# A nanobody against a Streptomyces winged helix-turn-helix regulator

The binder covers a mostly helical surface of a winged helix-turn-helix transcriptional regulator from an unclassified Streptomyces. This surface mixes aromatic and aliphatic side chains with acidic and basic ones. All structures and binding outcomes here are model predictions, and none has been tested at the bench.

Target sequence: MASRRGQETNVCGVTAAISVIDGKWKTSLLWLLESGPQRPGELRRRLPGISEKVLTQALREMTEDDLVHREAHDVLPPKTVYSLTDAGRELSALLGPLSDWGHRRLDRLAEARTAS

Starting nanobody (VHH, 119 residues): QVQLVESGGGLVQAGGSLRLSCAASGYDDDDYRMGWYRQAPGKERELVAGILLSGSTTYYADSVKGRFTISRDNAKNTVYLQMNSLKPEDTAVYYCAAAGGPGNWRYYWGQGTQVTVSS

Folding the sequences together gives this model.
């Protein structure tokens, strides 16, 4: 599913996937939501340094990209909860192996420094 | 060095129960995410249940909701998976996984424990 914020002419699947997790916070939000539904206040509290405006915009973009689902509960006080969609969970599952590759590279770089 | 040690797998008849344990050591971050993944032969590894250690947030795959319960003992840095009403399709190698704080996608994996549910 191509991002509506990105170019509709993305011809590479890798580029399309990267475009929906761009920016500083989206992979962190996927990380948090993999463990279950959370409210915006919980997400903000667990991401020190993110502003409410930035969090709201990131979640909106992720909702538009079908990575998260927003559920508004009509209760008092009003309650909004975000959770991963199936597509969001699929993408999140791919980040683990990608991170493993990256960490092996970082470990090799660190070993090279201590060995010299 | 983070290490995860799983236990509790085995052979059980359909309808039975098992409790898996995963003890973590070497972690120095309070914002761990821990969870249980499973992989059946010929299938991709899937997240079965997850828990965010800085709170009570939990996730369950639809296929296990109402039957499996994830819980934790933060003093022992251990998570548990109580598996009830087991079905043959639950047969898989179950892996414990942990990841450090938000945005740190560094996964640590246990060795896996076999769960076999006979019909």
């Amino acid at each position: 599913m191509a991002s509506r914020r990105g170019q509709e002419t993305n011809v590479c699947g890798v580029t399309a996937a990267i475009s929906v997790i761009d920016g500083k916070w989206k992979t962190s939000l996927l990380w948090l939501l993999e463990s279950g539904p959370q409210r915006p206040g919980e997400l903000r509290r667990r991401l020190p340094g993110i502003s409410e405006k930035v969090l709201t915009q990131a979640l909106r973009e992720m909702t538009e990209d079908d990575l998260v689902h927003r559920e508004a509960h009509d209760v008092l006080p009003p309650k909004t909860v975000y959770s991963l969609t199936d597509a969001g969970r699929e993408l999140s599952a791919l980040l683990g192996p990608l991170s493993d590759w990256g960490h092996r590279r970082l470990d090799r770089l660190a070993e090279a420094r201590t060995a010299s | 060095q983070v290490q995860l040690v799983e236990s509790g797998g085995g052979l059980v008849q359909a309808g039975g129960s098992l409790r898996l344990s995963c003890a973590a050591s070497g972690y120095d971050d309070d914002d761990y995410r821990m969870g249980w993944y499973r992989q059946a032969p010929g299938k991709e590894r899937e997240l079965v249940a997850g828990i965010l250690l800085s709170g009570s947030t939990t996730y369950y795959a639809d296929s296990v909701k109402g039957r499996f319960t994830i819980s934790r003992d933060n003093a022992k840095n251990t998570v548990y998976l109580q598996m009830n009403s087991l079905k043959p399709e639950d047969t898989a190698v179950y892996y414990c996984a942990a990841a450090g704080g938000p945005g740190n996608w560094r996964y640590y994996w246990g060795q896996g424990t076999q769960v076999t549910v006979s019909s």

Numbering is sequential along each chain and follows no antibody scheme. Each round makes its replacements together in the running best, initially the starting nanobody. Residues marked "target" belong to the regulator, and all others to the binder.

## CDR3 and the target helices

Round 1 makes Y32F+G101I+R106K. Tyr32 and Gly101 only graze target Trp31, while Arg106 lies against target His103 and forms a salt bridge with target Asp107. Predicted binding deteriorates versus the running best. No reliable pose emerges, so the new contacts are unknown. Lysine keeps the charge but has less reach than arginine, which may matter.

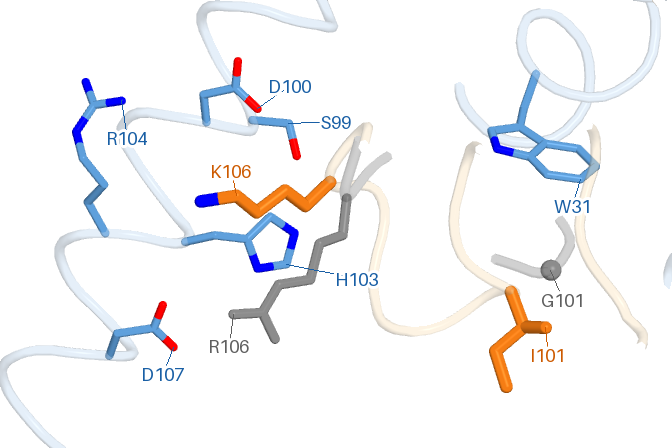
R106K and G101I on the earlier pose, with old side chains gray, new ones orange, and target residues including Trp31, His103 and Asp107 blue. In every panel, a dashed line is a polar contact in that particular model; only those that persist from model to model count as bonds in the text.

Round 2 brings P102G+G103S+R106K. Pro102 rests on target Trp31, Leu32 and Leu47, the Gly103 backbone hydrogen-bonds to target Ser28, and Arg106 pairs with target Asp107. The modelled interface is plausibly less stable. The binder cannot be placed with confidence. Losing proline could both loosen the loop and uncover a hydrophobic patch.

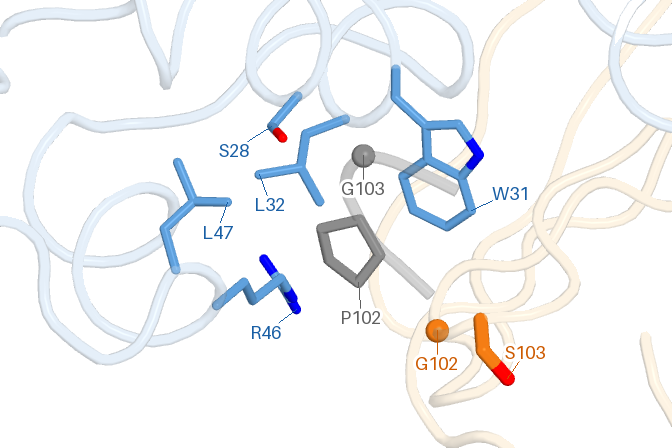
P102G and G103S on the earlier pose, near target Ser28, Trp31, Leu32 and Leu47.

In round 3, L52V+R106K+Y107D alters the Arg106 salt bridge, Leu52, which contacts target Trp31 and Arg46, and Tyr107, which hydrogen-bonds to target Glu34 and covers target Gly96. Built from the running best, the variant is the weaker binder in prediction. Its pose is uncertain. Aspartate may be repelled by target Glu34 and Asp100, and valine has less reach than leucine.

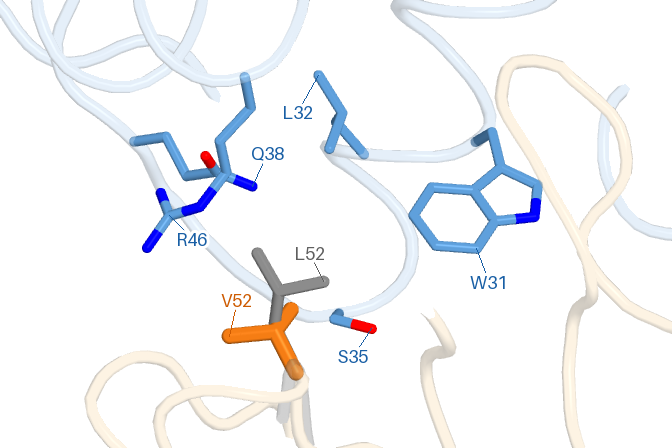
L52V on the earlier pose, near target Trp31, Ser35 and Arg46.

Round 4 combines S54D+P102D+G103T. Ser54 hydrogen-bonds to target Arg46, Pro102 covers the patch beside target Trp31, and the Gly103 backbone binds target Ser28. The variant is expected to fall short of the running best. No dependable complex results. A carboxylate is probably a poor partner for the hydrophobic surface under Pro102.

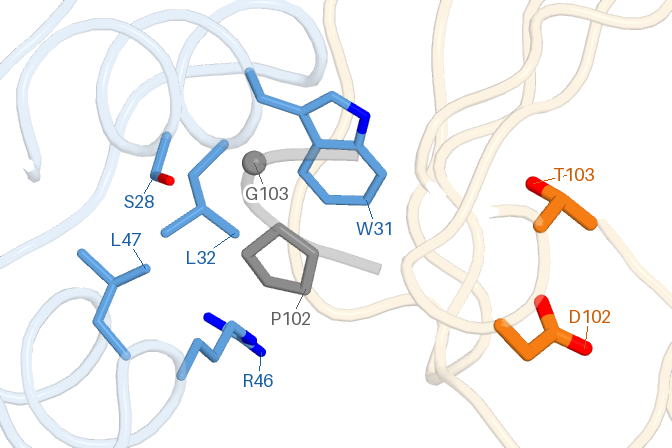
P102D and G103T on the earlier pose, near target Ser28, Trp31, Leu32 and Leu47.

Round 5 introduces A99D+G101F+Y107G. Ala99 sits against target Trp31, Gly101 brushes it, and Tyr107 contacts target Glu34 and Gly96. The replacements are predicted to leave the binder about as able to bind, and the starting design remains the running best. Asp99 adds a hydrogen bond to target Trp31, Phe101 stays peripheral, and Gly107 only grazes target Asp100. The Gly100 bond to target Trp31 and the Pro102 contact with target Leu47 disappear. Gains may offset losses, and Tyr107 appears dispensable here.

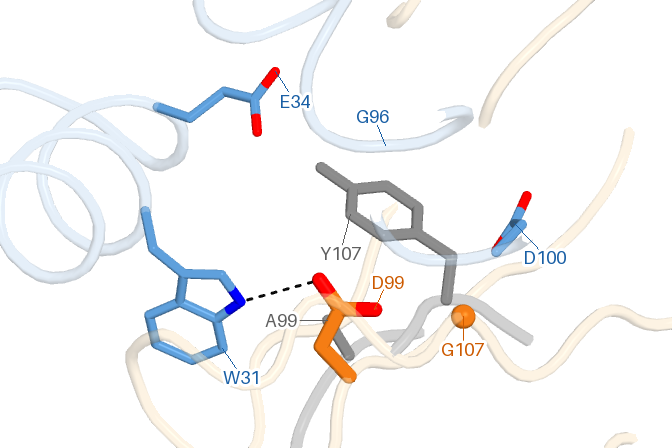
Y107G and A99D near target Trp31, Glu34, Gly96 and Asp100.

## Around target Glu34 and Ser35

Round 6 tests R33L+L52W+S54D. Arg33 lies on target Trp31, hydrogen-bonds to its backbone and forms a salt bridge with target Glu34. Leu52 contacts target Trp31 and Arg46, and Ser54 bonds to the latter. The variant is predicted to underperform the running best. It has no well-defined pose. Leucine cannot offer polar contacts at 33, and tryptophan may crowd position 52.

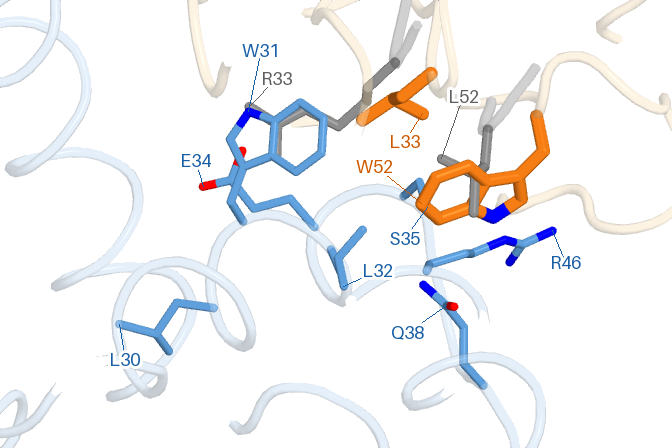
L52W and R33L near target Trp31, Glu34, Ser35 and Arg46.

In round 7, R33D+R106L+Y107H replaces the arginines paired with target Glu34 and Asp107, along with the tyrosine bonded to target Glu34. Computed binding declines versus the running best. The placement is again unreliable. Removing positive charge and adding an acid plausibly works against this acidic stretch of the target.

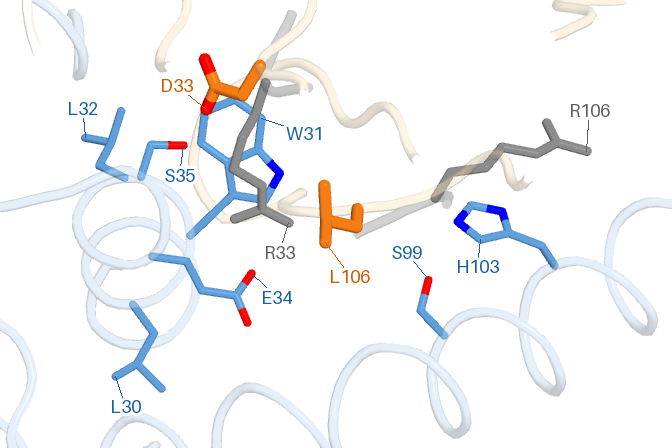
R33D and R106L on the earlier pose, near target Trp31, Glu34 and His103.

Round 8 makes Y32H+R33P+S54N. Tyr32 skims target Trp31, Arg33 engages target Trp31 and Glu34, and Ser54 bonds to target Arg46. The interface is predicted to be less stable. No trustworthy pose is available to explain this, although proline lacks a hydrogen-bond donor and could distort the end of CDR1.

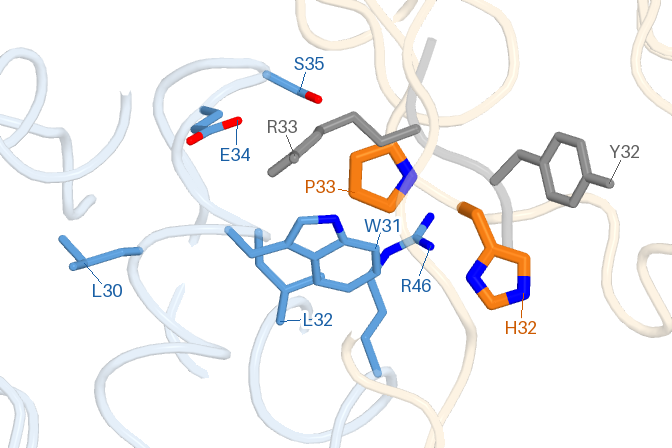
R33P and Y32H near target Trp31, Glu34 and Ser35.

Round 9 builds G50Y+L52I+T58L from the running best. Gly50 lies just within reach of target Ser35, Leu52 contacts target Trp31 and Arg46, and Thr58 shares a backbone hydrogen bond with target Ser35. This variant is modelled as the weaker binder. Its position on the target is unresolved. A tyrosine in place of glycine may obstruct the close approach that backbone pairing requires.

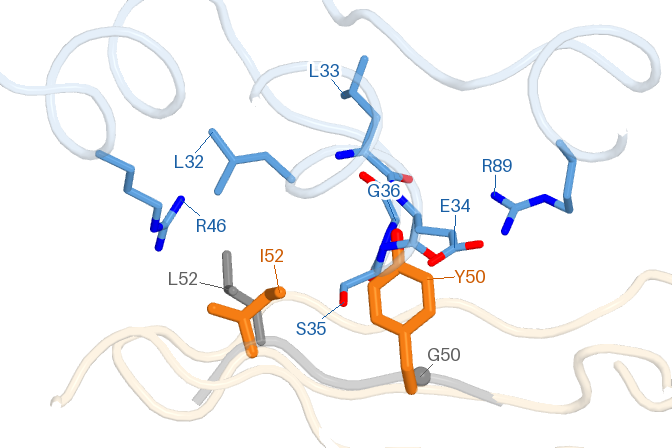
L52I and G50Y on the earlier pose, near target Glu34, Ser35, Gly36 and Arg46.

## The loops flanking target Trp31

Round 10 brings A99K+N104S+Y107R. Ala99 rests on target Trp31, the Asn104 backbone bonds to it, and Tyr107 contacts target Glu34 and Gly96. The variant is expected to surpass the running best by a wide margin, and takes its place. Lys99 keeps the Trp31 contact and forms a salt bridge with target Glu34. Arg107 still covers target Gly96 and pairs with target Asp100. The Ser104 backbone bonds to target His103, and Pro102 gains target Ser28, while Leu52 loses target Arg46 and Tyr59 loses target Ser35. Charge complementarity is a likely reason, though no single replacement can be credited.

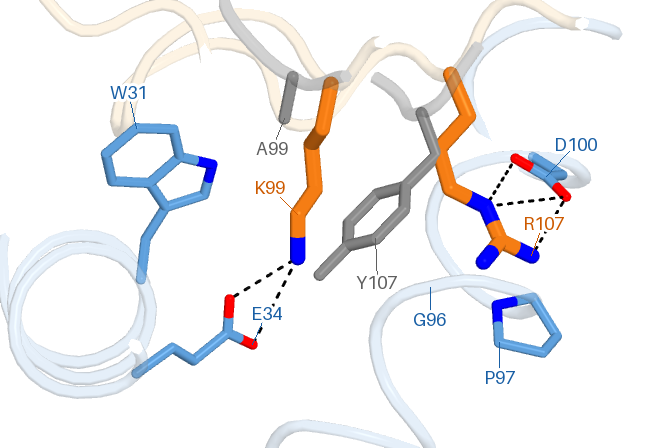
Y107R and A99K near target Trp31, Glu34, Gly96 and Asp100.

Round 11 introduces T57S+G101P+R107Y. Thr57 and Gly101 make marginal contact with target Ser35 and Trp31 respectively, and Arg107 pairs with target Asp100. The replacements are predicted to leave the binder much less able to bind. No credible pose remains. Tyrosine cannot keep the salt bridge, and a proline beside Pro102 may also strain CDR3.

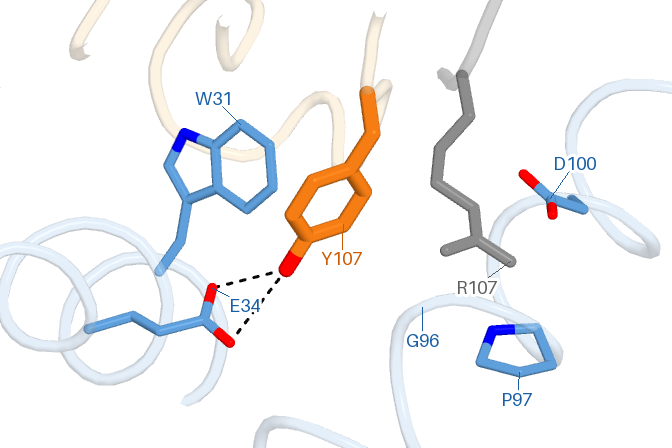
R107Y near target Glu34, Gly96 and Asp100.

Round 12 combines Y32F+R33K+G100S. Tyr32 grazes target Trp31, Arg33 engages target Trp31 and Glu34, and the Gly100 backbone bonds to target Trp31. The variant is predicted to outbind the running best and is carried forward. Phe32 and Ser100 behave like their predecessors, while Lys33 keeps the arginine's interactions and adds a hydrogen bond to target Ser35. Framework Leu47 gains target Glu34 and Thr57 gains target Gly36 and Gln38, though Pro102 loses target Leu32. A closer fit around target Ser35 may account for the improvement.

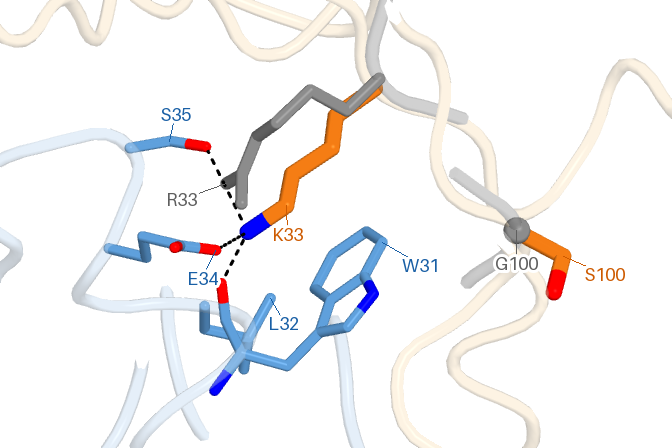
R33K and G100S near target Trp31, Glu34 and Ser35.

## The edges at target Arg46 and Asp107

Round 13 tests L52V+S54Y+R106M. Leu52 lies against target Trp31 and Ser35, Ser54 bonds to target Arg46, and Arg106 engages target His103 and Asp107. Predicted binding deteriorates sharply versus the running best. Val52 retains only target Ser35, Tyr54 finds no lasting partner, and Met106 touches target His103 without the hydrogen bond or salt bridge. New bonds from Thr57 and Ser104 apparently cannot offset weakening both edges.

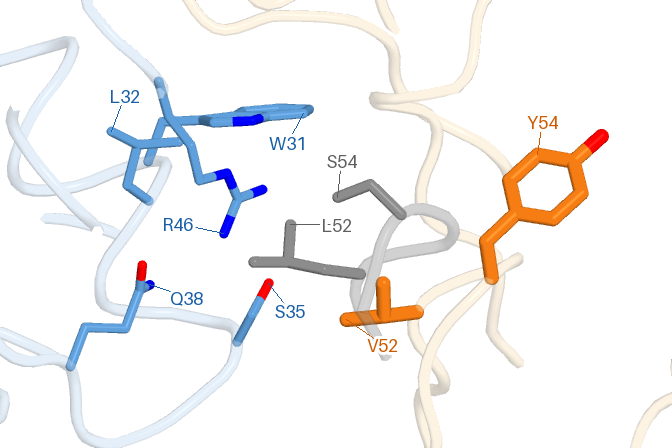
L52V and S54Y near target Trp31, Ser35 and Arg46.

In round 14, S54N+R106Y+R107H replaces the serine bonded to target Arg46 and the arginines paired with target Asp107 and Asp100. The modelled interface is plausibly far less stable. The binder has no convincing placement. Tyrosine and a mostly neutral histidine would leave these target acids without countercharges.

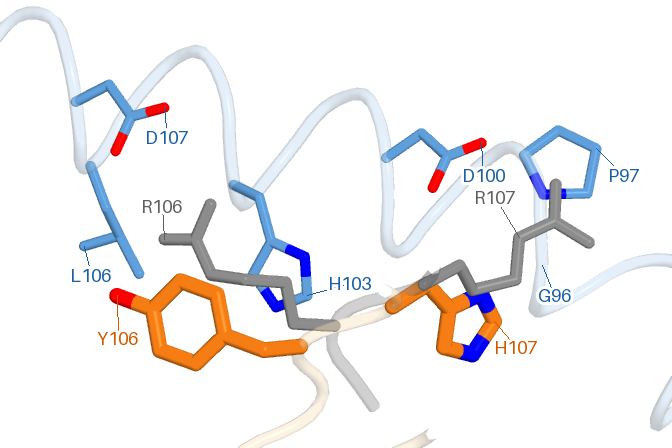
R106Y and R107H near target Asp100, His103 and Asp107.

Round 15 builds F32Y+K33H+T57G from the running best. Phe32 skims target Trp31, Lys33 engages target Trp31, Glu34 and Ser35, and Thr57 rests on target Gly36 and Gln38. The variant is predicted to be the stronger binder and becomes the running best. Tyr32 stays peripheral, His33 keeps only the contact with target Trp31, and Gly57 merely brushes target Ser35. Several neighbouring contacts with target Glu34 and Ser35 fade. However, Asp31 now meets target Trp31 and forms a salt bridge with target Arg46, and Pro102 regains target Leu32. These gains may outweigh the losses, and Lys99 may make a charge at 33 unnecessary.

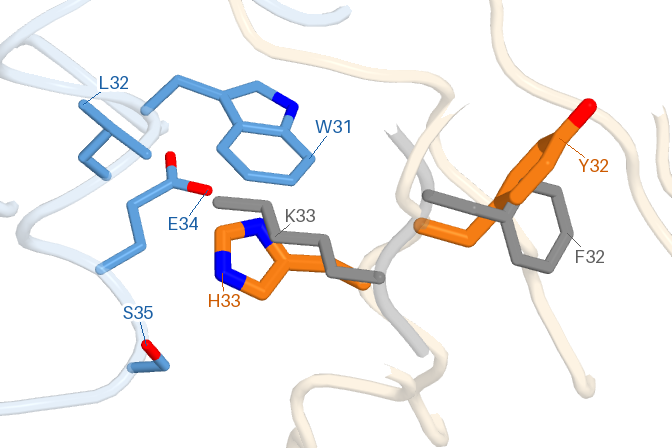
K33H and F32Y near target Trp31, Glu34 and Ser35.

## Packing by CDR2 and CDR3

Round 16 makes T58Y+G101I+W105L. Thr58 pairs backbones with target Ser35, Gly101 grazes target Trp31, and Trp105 lies among target Thr27, Trp31, Ser92 and Leu95, hydrogen-bonding to the Thr27 backbone. The variant is expected to fall far short of the running best. The pose shifts, Tyr58 loses the backbone pairing, and Ile101 meets target Leu32. Leu105 contacts target Ser28 and Trp31 and keeps a backbone bond to target Ser99, but probably cannot fill the indole's space. Asp31, His33 and Leu52 all leave target Trp31.

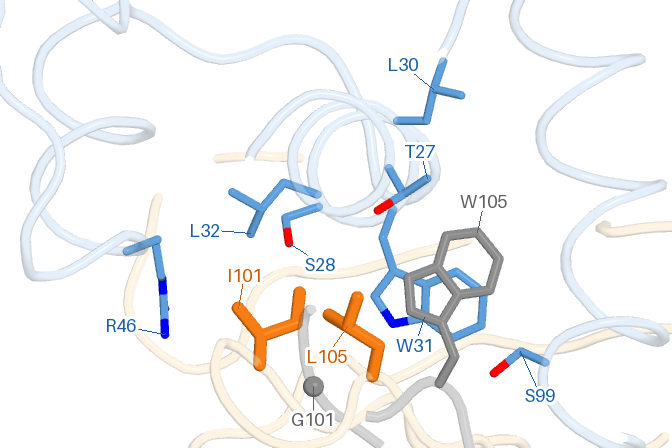
W105L and G101I near target Thr27, Ser28, Trp31 and Leu32.

Round 17 brings L52S+Y59E+R107Q. Leu52 rests on target Trp31, Tyr59 on target Arg89, and Arg107 pairs with target Asp100. The replacements are predicted to leave the binder far less able to bind. Ser52 contacts target Ser35 instead, Glu59 hardly reaches target Arg89 despite their opposite charges, and Gln107 offers target Asp100 a neutral hydrogen bond. Ser54 and Thr58 lose their bonds to the target, suggesting that CDR2 loosens.

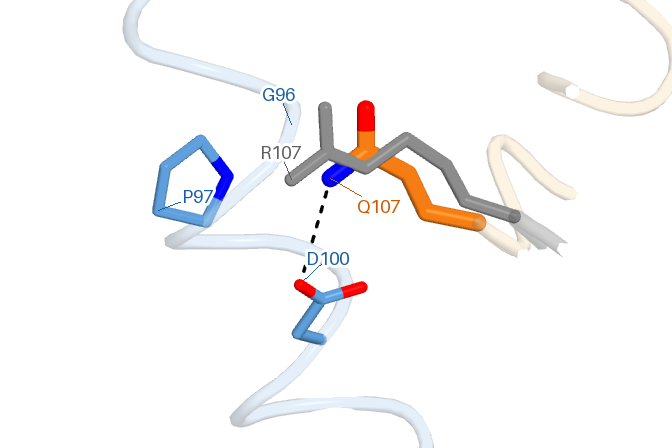
R107Q near target Gly96, Pro97 and Asp100.

Round 18 combines Y32D+L52F+G57A. Tyr32 and Gly57 lightly touch target Trp31 and Ser35 respectively, and Leu52 lies against target Trp31. The variant is predicted to underperform the running best substantially. In a shifted pose, Asp32 has no steady partner, Ala57 grazes target Arg46, and Phe52 settles on target Ser35, Gln38 and Arg46. Asp31 and His33 leave target Trp31, and the salt bridge to target Arg46 breaks. The larger ring may displace the binder, although its effect is not isolated.

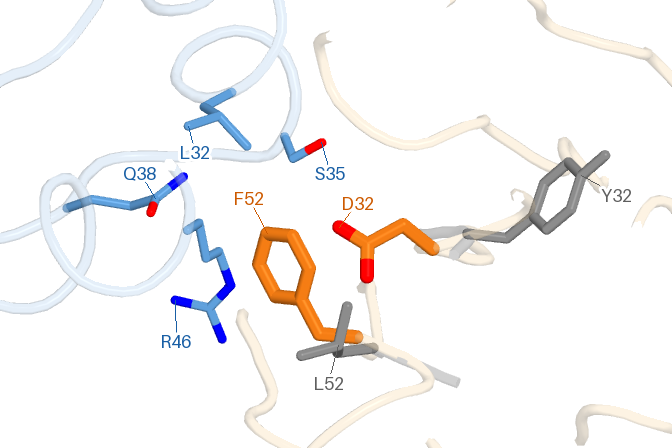
L52F and Y32D near target Ser35, Gln38 and Arg46, with the old binder laid onto the new pose.

## What the target wants from a binder

The best design overall comes from round 15 and differs from the start by R33H+T57G+A99K+G100S+N104S+Y107R. Its predicted binding is far better than the start's, and its interface is modelled with confidence.

Final sequence: QVQLVESGGGLVQAGGSLRLSCAASGYDDDDYHMGWYRQAPGKERELVAGILLSGSGTYYADSVKGRFTISRDNAKNTVYLQMNSLKPEDTAVYYCAAKSGPGSWRRYWGQGTQVTVSS

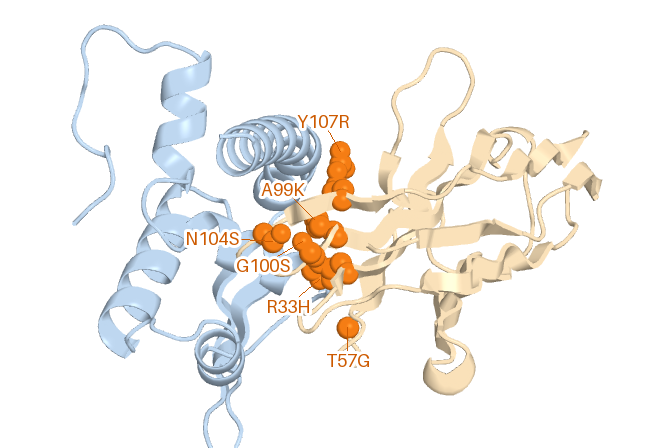
The whole final complex, with the target pale blue, the binder pale orange, and side chains that differ from the start as orange spheres.

The predictions favor enclosing target Trp31 with Asp31, His33, Leu52, Lys99, Pro102 and Trp105, supported by a backbone hydrogen bond from Ser100. They favor a medium-sized aliphatic leucine at 52, a rigid nonpolar proline at 102 and a large indole at 105. Every variant that replaces one of these three is predicted to bind worse, though each also carries other changes.

Around this centre, the predictions favor complementary charges: Lys99 for target Glu34, Arg107 for target Asp100, Arg106 for target Asp107, and Asp31 for target Arg46. A small hydroxyl side chain at 54 also suits target Arg46, while Thr58 pairs backbones with target Ser35 and Tyr59 lies against target Arg89. Position 33 accepts arginine, lysine or histidine, all able to lie on target Trp31 and donate hydrogen bonds.

The changes to avoid, on these predictions, are leucine, aspartate or proline at 33, an acid at 102 or 107, bulk at 50, resizing Leu52 or Trp105, and giving up the arginines that face the target's acidic helix.